The binder covers a largely helical, hydrophobic surface of the probable [Fe-S]-dependent transcriptional repressor from Klebsiella pneumoniae subsp. pneumoniae. The patch joins the target's N-terminus to a later helical stretch and is rich in methionine and leucine, with basic side chains alongside. All structures and binding effects described here were computed, and none was measured.

Target sequence: MASLMEVRDMLALQGRMEAKQLSARLQTPQPLIDAMLERMEAMGKVVRISETSEGCLSGSCKSCPEGKAACRQEWWALR

Starting design, a 76-residue minibinder: SMRDIRAFADFFDHEAEAVAFRRALRGFVRSLERALAAAGNAGDRRRFRRVRSELRELRGFLSHLEGAIRLMRARQ

The predicted pose of the binder on its target:
């Protein structure tokens, strides 16, 4: 079970990660990872980063029903 | 351990932040307690043991956070 410090240290090492990746790497349930990240965001220690999937940009965007929103990934990084 | 308690206390800038995180963790404890009861009622022994182990770890984690809040209050 990872702590807040282990989440911080993993982000420092990797630069940015999805919550699912943190959950897998730290062997910690994703709902707990989400709670930790939300708390750290509220403290100003991390930021959410939304990016458009590269596959969607390379011509797949026409087939995305909601446009760019359906192709977004959310990453977390230290602020 | 005392090292873990100090690390928690040092991570937060304000006691209120630690108290807010404690509230979130207590909610997660209750969620796991419900999951444990559900696994027991379903006879799902593998899930029951997994959830019980996770709950034990989370309660230890919460205990360290409680200690950190006490330490922050003592520093004031």

Each mutant was compared with its parent, the best design up to that point.

## Mutant 1: F8W

The predicted outcome of F8W was essentially no change in affinity. In the binder's first helix, F8 lay against target L4 and M5. The larger indole kept both and reached target S3, but the extra coverage brought no evident benefit, and the starting design remained the parent.

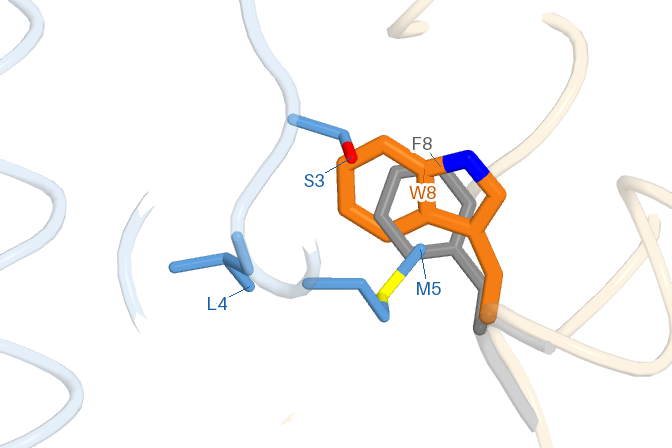
F8W beside target S3, L4 and M5, with the old side chain gray, the new one orange and target residues blue. Here and below, any dashes link polar atoms that lie close in one sampled model; the text goes by what most predictions agree on, which may be fewer bonds.

## Mutant 2: F8M

Modelled binding after F8M was greatly improved. The methionine only grazed target M5, yet binder F12 gained contact with target R39, and binder F21 with target A35. A flexible side chain here may have let the neighbouring aromatics settle better. This mutant became the parent.

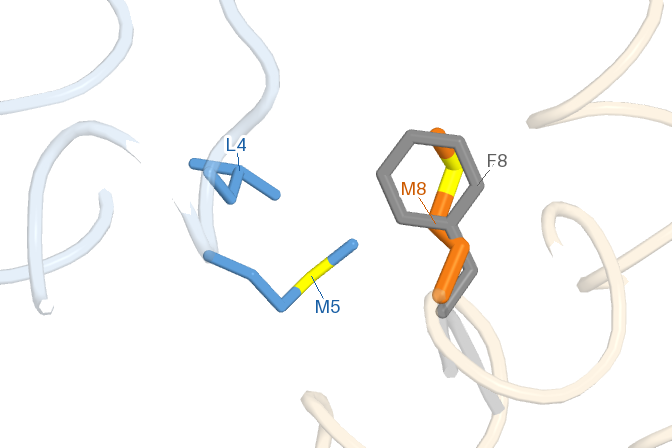
F8M with target L4 and M5.

## Mutant 3: M8W and F28Y

The model suggested that M8W with F28Y left affinity higher than before. Tryptophan covered target S3, L4 and M5, and binder F61 picked up target A2. In the second helix, Y28 sat on target P31 and L32 as phenylalanine had, adding a hydroxyl that could suit a partly exposed site. The comparison could not separate the substitutions, and both were carried forward.

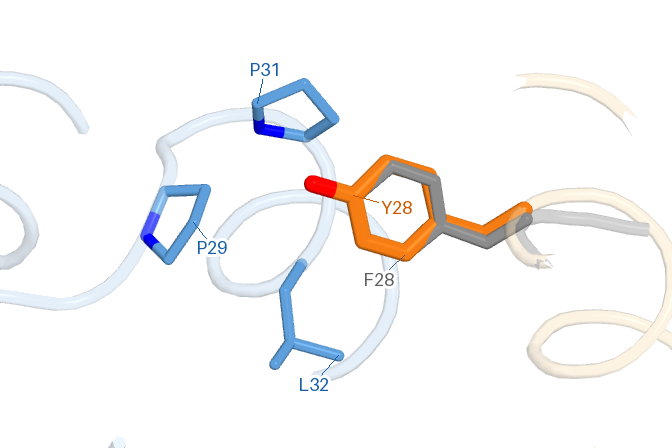
F28Y with target P29, P31 and L32.

## Mutant 4: F11Y and F12L

For F11Y with F12L, the computed call was that binding was sharply down. In the parent, first-helix F11 nestled among target L4, M5, R8, M40, M43 and K45, while F12, in the following loop, met target L4, R39 and M43. The mutant could not be placed reliably and was dropped. Burying a hydroxyl, losing the neighbouring ring, or both could have been responsible.

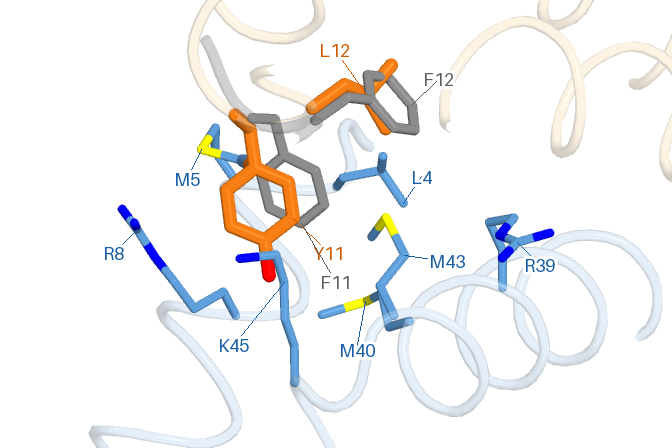
F11Y and F12L with target L4, M5, R8, R39, M40, M43 and K45.

## Mutant 5: F11E

F11E gave a large predicted loss of affinity. No dependable bound arrangement emerged, and the parent stayed. Although target R8 and K45 might seem inviting to a carboxylate, much of this site is leucine and methionine. Glutamate probably sacrificed the ring's packing while bringing charge into greasy surroundings.

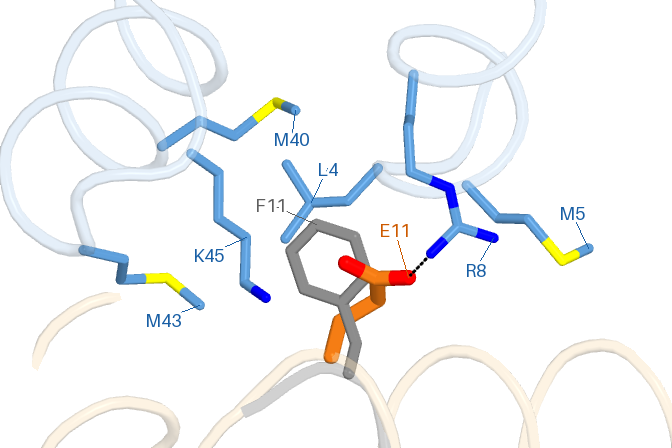
F11E with target L4, M5, R8, M40, M43 and K45.

## Mutant 6: L25W

After L25W, binding was expected to be much reduced. Binder L25, in the second helix, had only brushed target L32, but light contact need not mean spare room. The indole may have crowded the interface or the binder's own core; without a trustworthy pose, the cause remained uncertain. Leucine was retained.

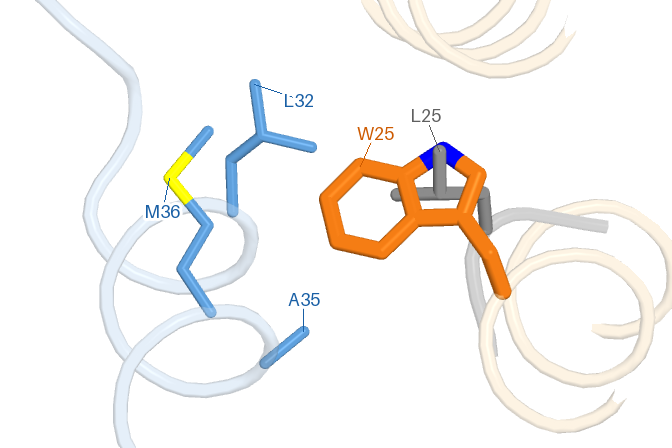
L25W with target L32, A35 and M36.

## Mutant 7: F11L and L25P

The model put affinity far lower with F11L and L25P. Binder L11 lost the ring's contacts with target M5 and R8, though it gained packing and a backbone hydrogen bond to target R39. Binder F12 came away from target L4 and M43, and binder R3 approached the like-charged target R8. P25 still skimmed target L32, but proline could have distorted the second helix. Either substitution might have done the damage, and neither was kept.

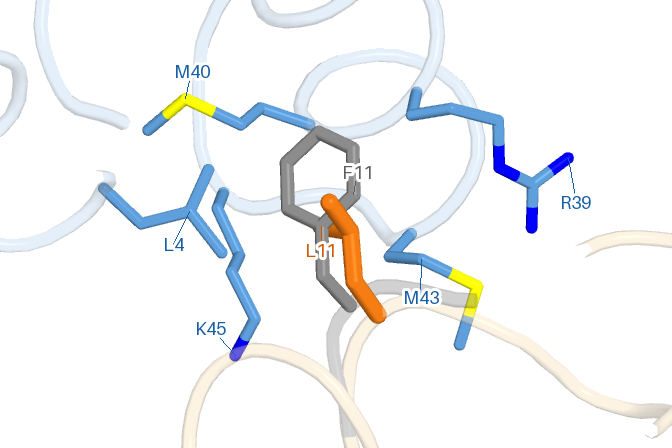
F11L with target L4, R39, M40, M43 and K45, the old binder superposed on the new pose.

## Mutant 8: D13E

The prediction for D13E was flat. Binder D13, a loop residue, had scarcely reached target M43 and K45. The longer glutamate formed a salt bridge to K45, and binder E17 formed one to target R39, while binder W8 lost target L4 and binder F61 lost target A2. Exposed ion pairs often earn little in water, and lost packing may have offset them. The parent was unchanged.

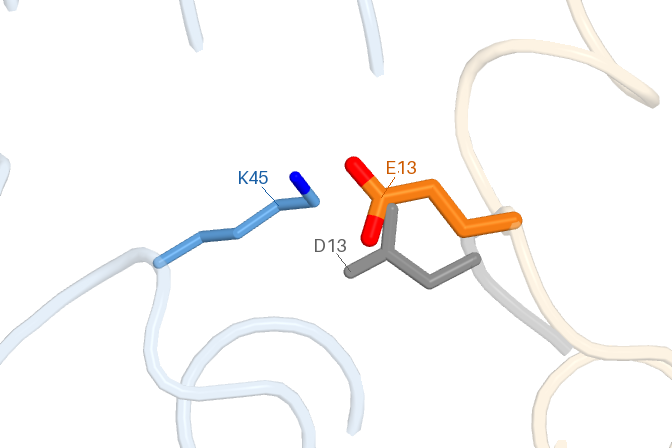
D13E with target K45.

## Mutant 9: E17D and E57Q

The predicted outcome of E17D with E57Q was a gain of affinity. In the second helix, D17 kept the contact with target M43 and added a salt bridge to target R39; binder D13 also paired with target K45. In the third helix, Q57 rested on target M1 as glutamate had. Better charge pairing was plausible, but removing the charge at position 57 could also have mattered. Both substitutions entered the parent.

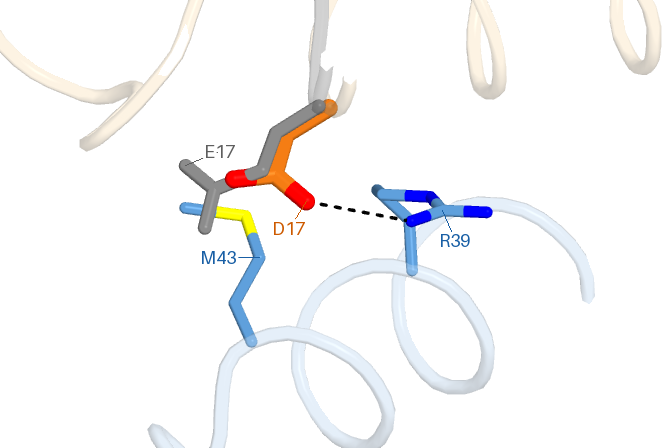
E17D with target R39 and M43.

## Mutant 10: W8L

Computed binding after W8L was about the same. Leucine made only glancing contact with target L4 and M5, where tryptophan had packed. Binder F61 gained target M36, while the bridge from binder D13 to target K45 was among the contacts lost. The indole seemed dispensable, but this mutant did not replace the parent.

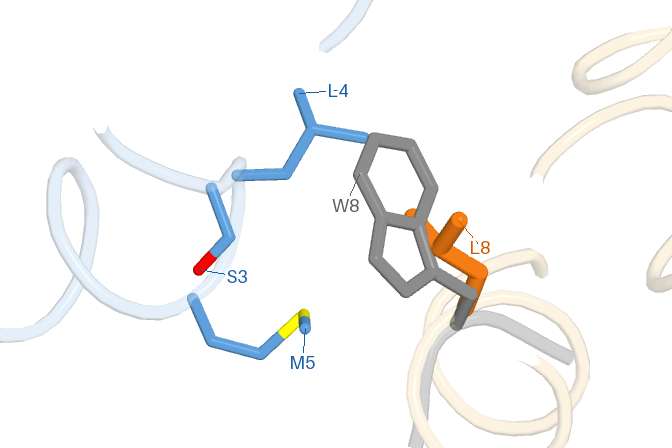
W8L with target S3, L4 and M5.

## Mutant 11: W8H and F11W

The model suggested that W8H with F11W left affinity lower than before. Histidine held only target M5, and W11 occupied the phenylalanine's site without contacting target R8. Binder F61 shifted from target M1, A2 and S3 to M36. A more polar residue at 8 or an oversized ring at 11 could explain the result, and the pair was set aside.

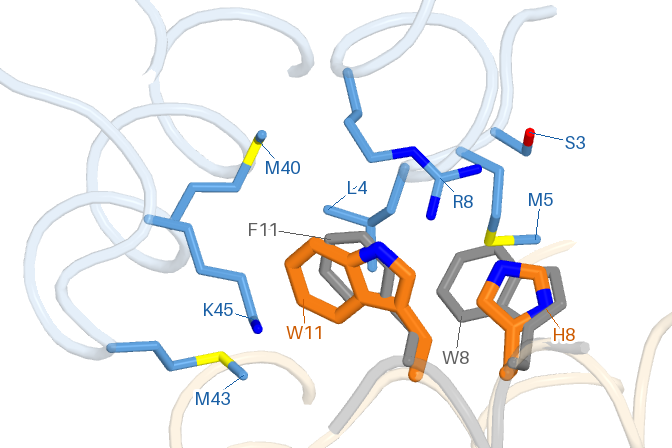
W8H and F11W with target S3, L4, M5, R8, M40, M43 and K45.

## Mutant 12: W8M

For W8M, the model's call was that binding was slightly up. Methionine again made only marginal contact with target M5, and binder F61 exchanged target A2, S3 and L32 for M36. Leucine had also brought F61 onto M36, so the contacts did not clearly explain this small edge. The result hinted that F28Y had supplied the gain in mutant 3, although the backgrounds differed. M8 was carried forward.

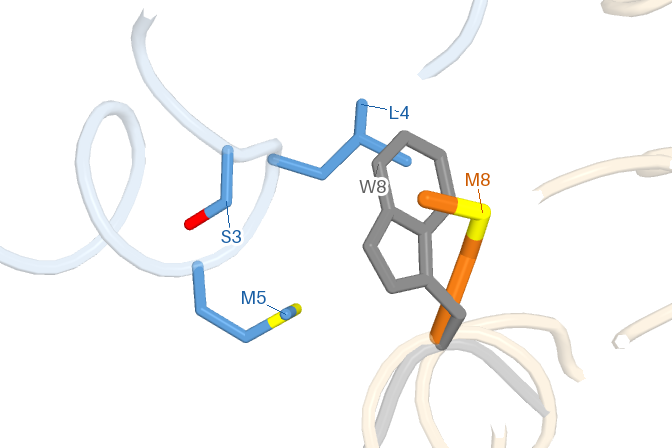
W8M with target S3, L4 and M5.

## Mutant 13: F21W

F21W produced no appreciable change in predicted affinity. From the second helix, either ring lay across target L4, A35, M36 and R39. Elsewhere, binder F11 gained a backbone hydrogen bond to target K45, while binder F61 lost target M36. The site apparently accepted a larger aromatic without rewarding it, and F21 stayed.

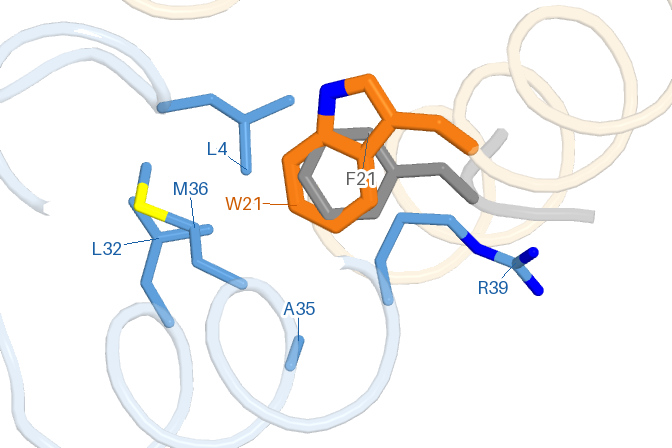
F21W with target L4, L32, A35, M36 and R39.

## Mutant 14: M8I

Binding after M8I was predicted to be roughly unchanged. Isoleucine, like methionine, just brushed target M5, consistent with a peripheral position that needed little direct contact. The parent kept methionine.

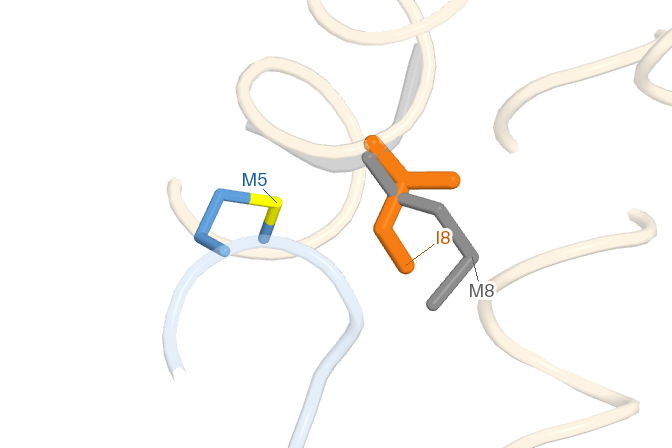
M8I with target M5.

## Mutant 15: F11M and F12A

With F11M and F12A, modelled affinity fell far below the parent's. The substitutions removed the rings that together had covered target L4, M5, R8, M40, M43 and K45, and no convincing pose was found. A flexible thioether and a methyl group probably could not fill that space, though their separate costs were unresolved. Both phenylalanines were retained.

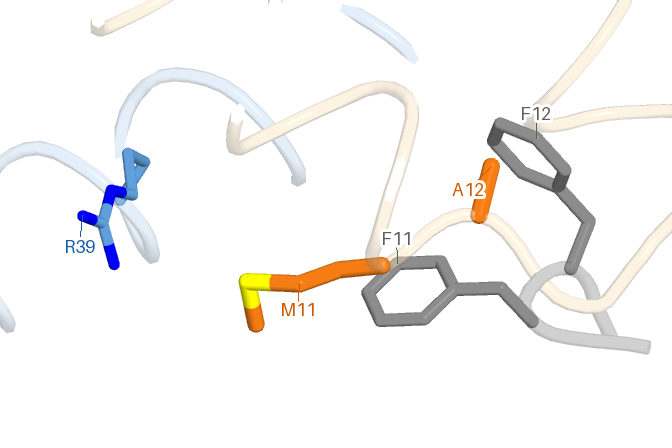
F11M and F12A with target R39, the old binder superposed on the new pose.

## Mutant 16: E54V

The computed call for E54V was flat. In the third helix, E54 had leaned on target P29, whereas the shorter valine only grazed target M1 and P29. Binder Y28 gained target P29, and binder F11 lost target R8. Added hydrophobicity at this edge seemed to offer little, and the parent stood.

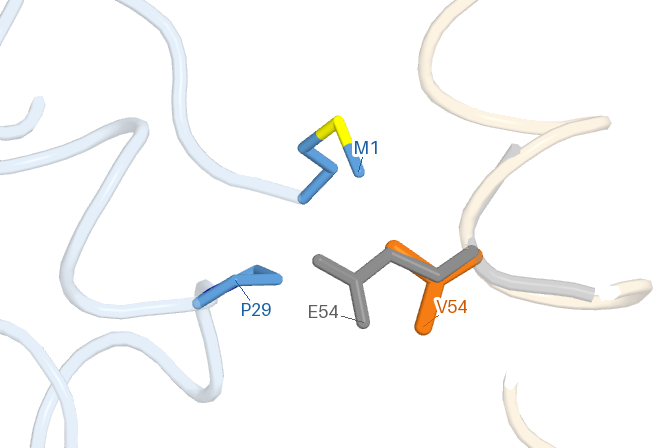
E54V with target M1 and P29.

## What this target wants

The best design overall was mutant 12, carrying F8M, E17D, F28Y and E57Q. It was predicted to bind far better than the start, with a confidently modelled interface.

Final sequence: SMRDIRAMADFFDHEADAVAFRRALRGYVRSLERALAAAGNAGDRRRFRRVRSELRQLRGFLSHLEGAIRLMRARQ

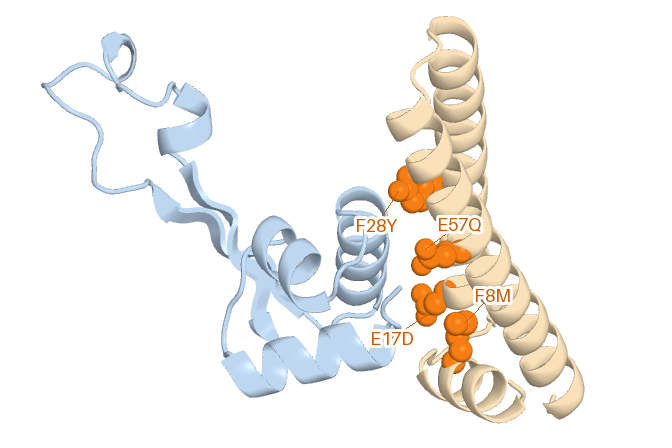
The final complex, with the target pale blue, the binder pale orange and side chains that differ from the start as orange spheres.

The predictions favored an aromatic centre on the binder: F11 among target L4, M5, R8, M40 and K45, F12 against target L4 and M43, and phenylalanine or tryptophan at 21 over target L4, A35, M36 and R39. Binder Y28, L58 and F61 extended that cover across target P31, L32 and M36. Aspartate at 17, paired with target R39, was favored together with neutral glutamine at 57 beside target M1, though these substitutions, like F28Y, were never tested alone. Binder position 8 did best with methionine or isoleucine, despite their slight contact.

The predictions argued against charge at binder position 11 and a bulky ring at 25. Every mutant that replaced F11 fared worse, although all but F11E carried another substitution, so the cases against a smaller residue at 12 and proline at 25 were less direct. On this evidence, the favored binder keeps both F11 and F12, and leaves leucine at 25.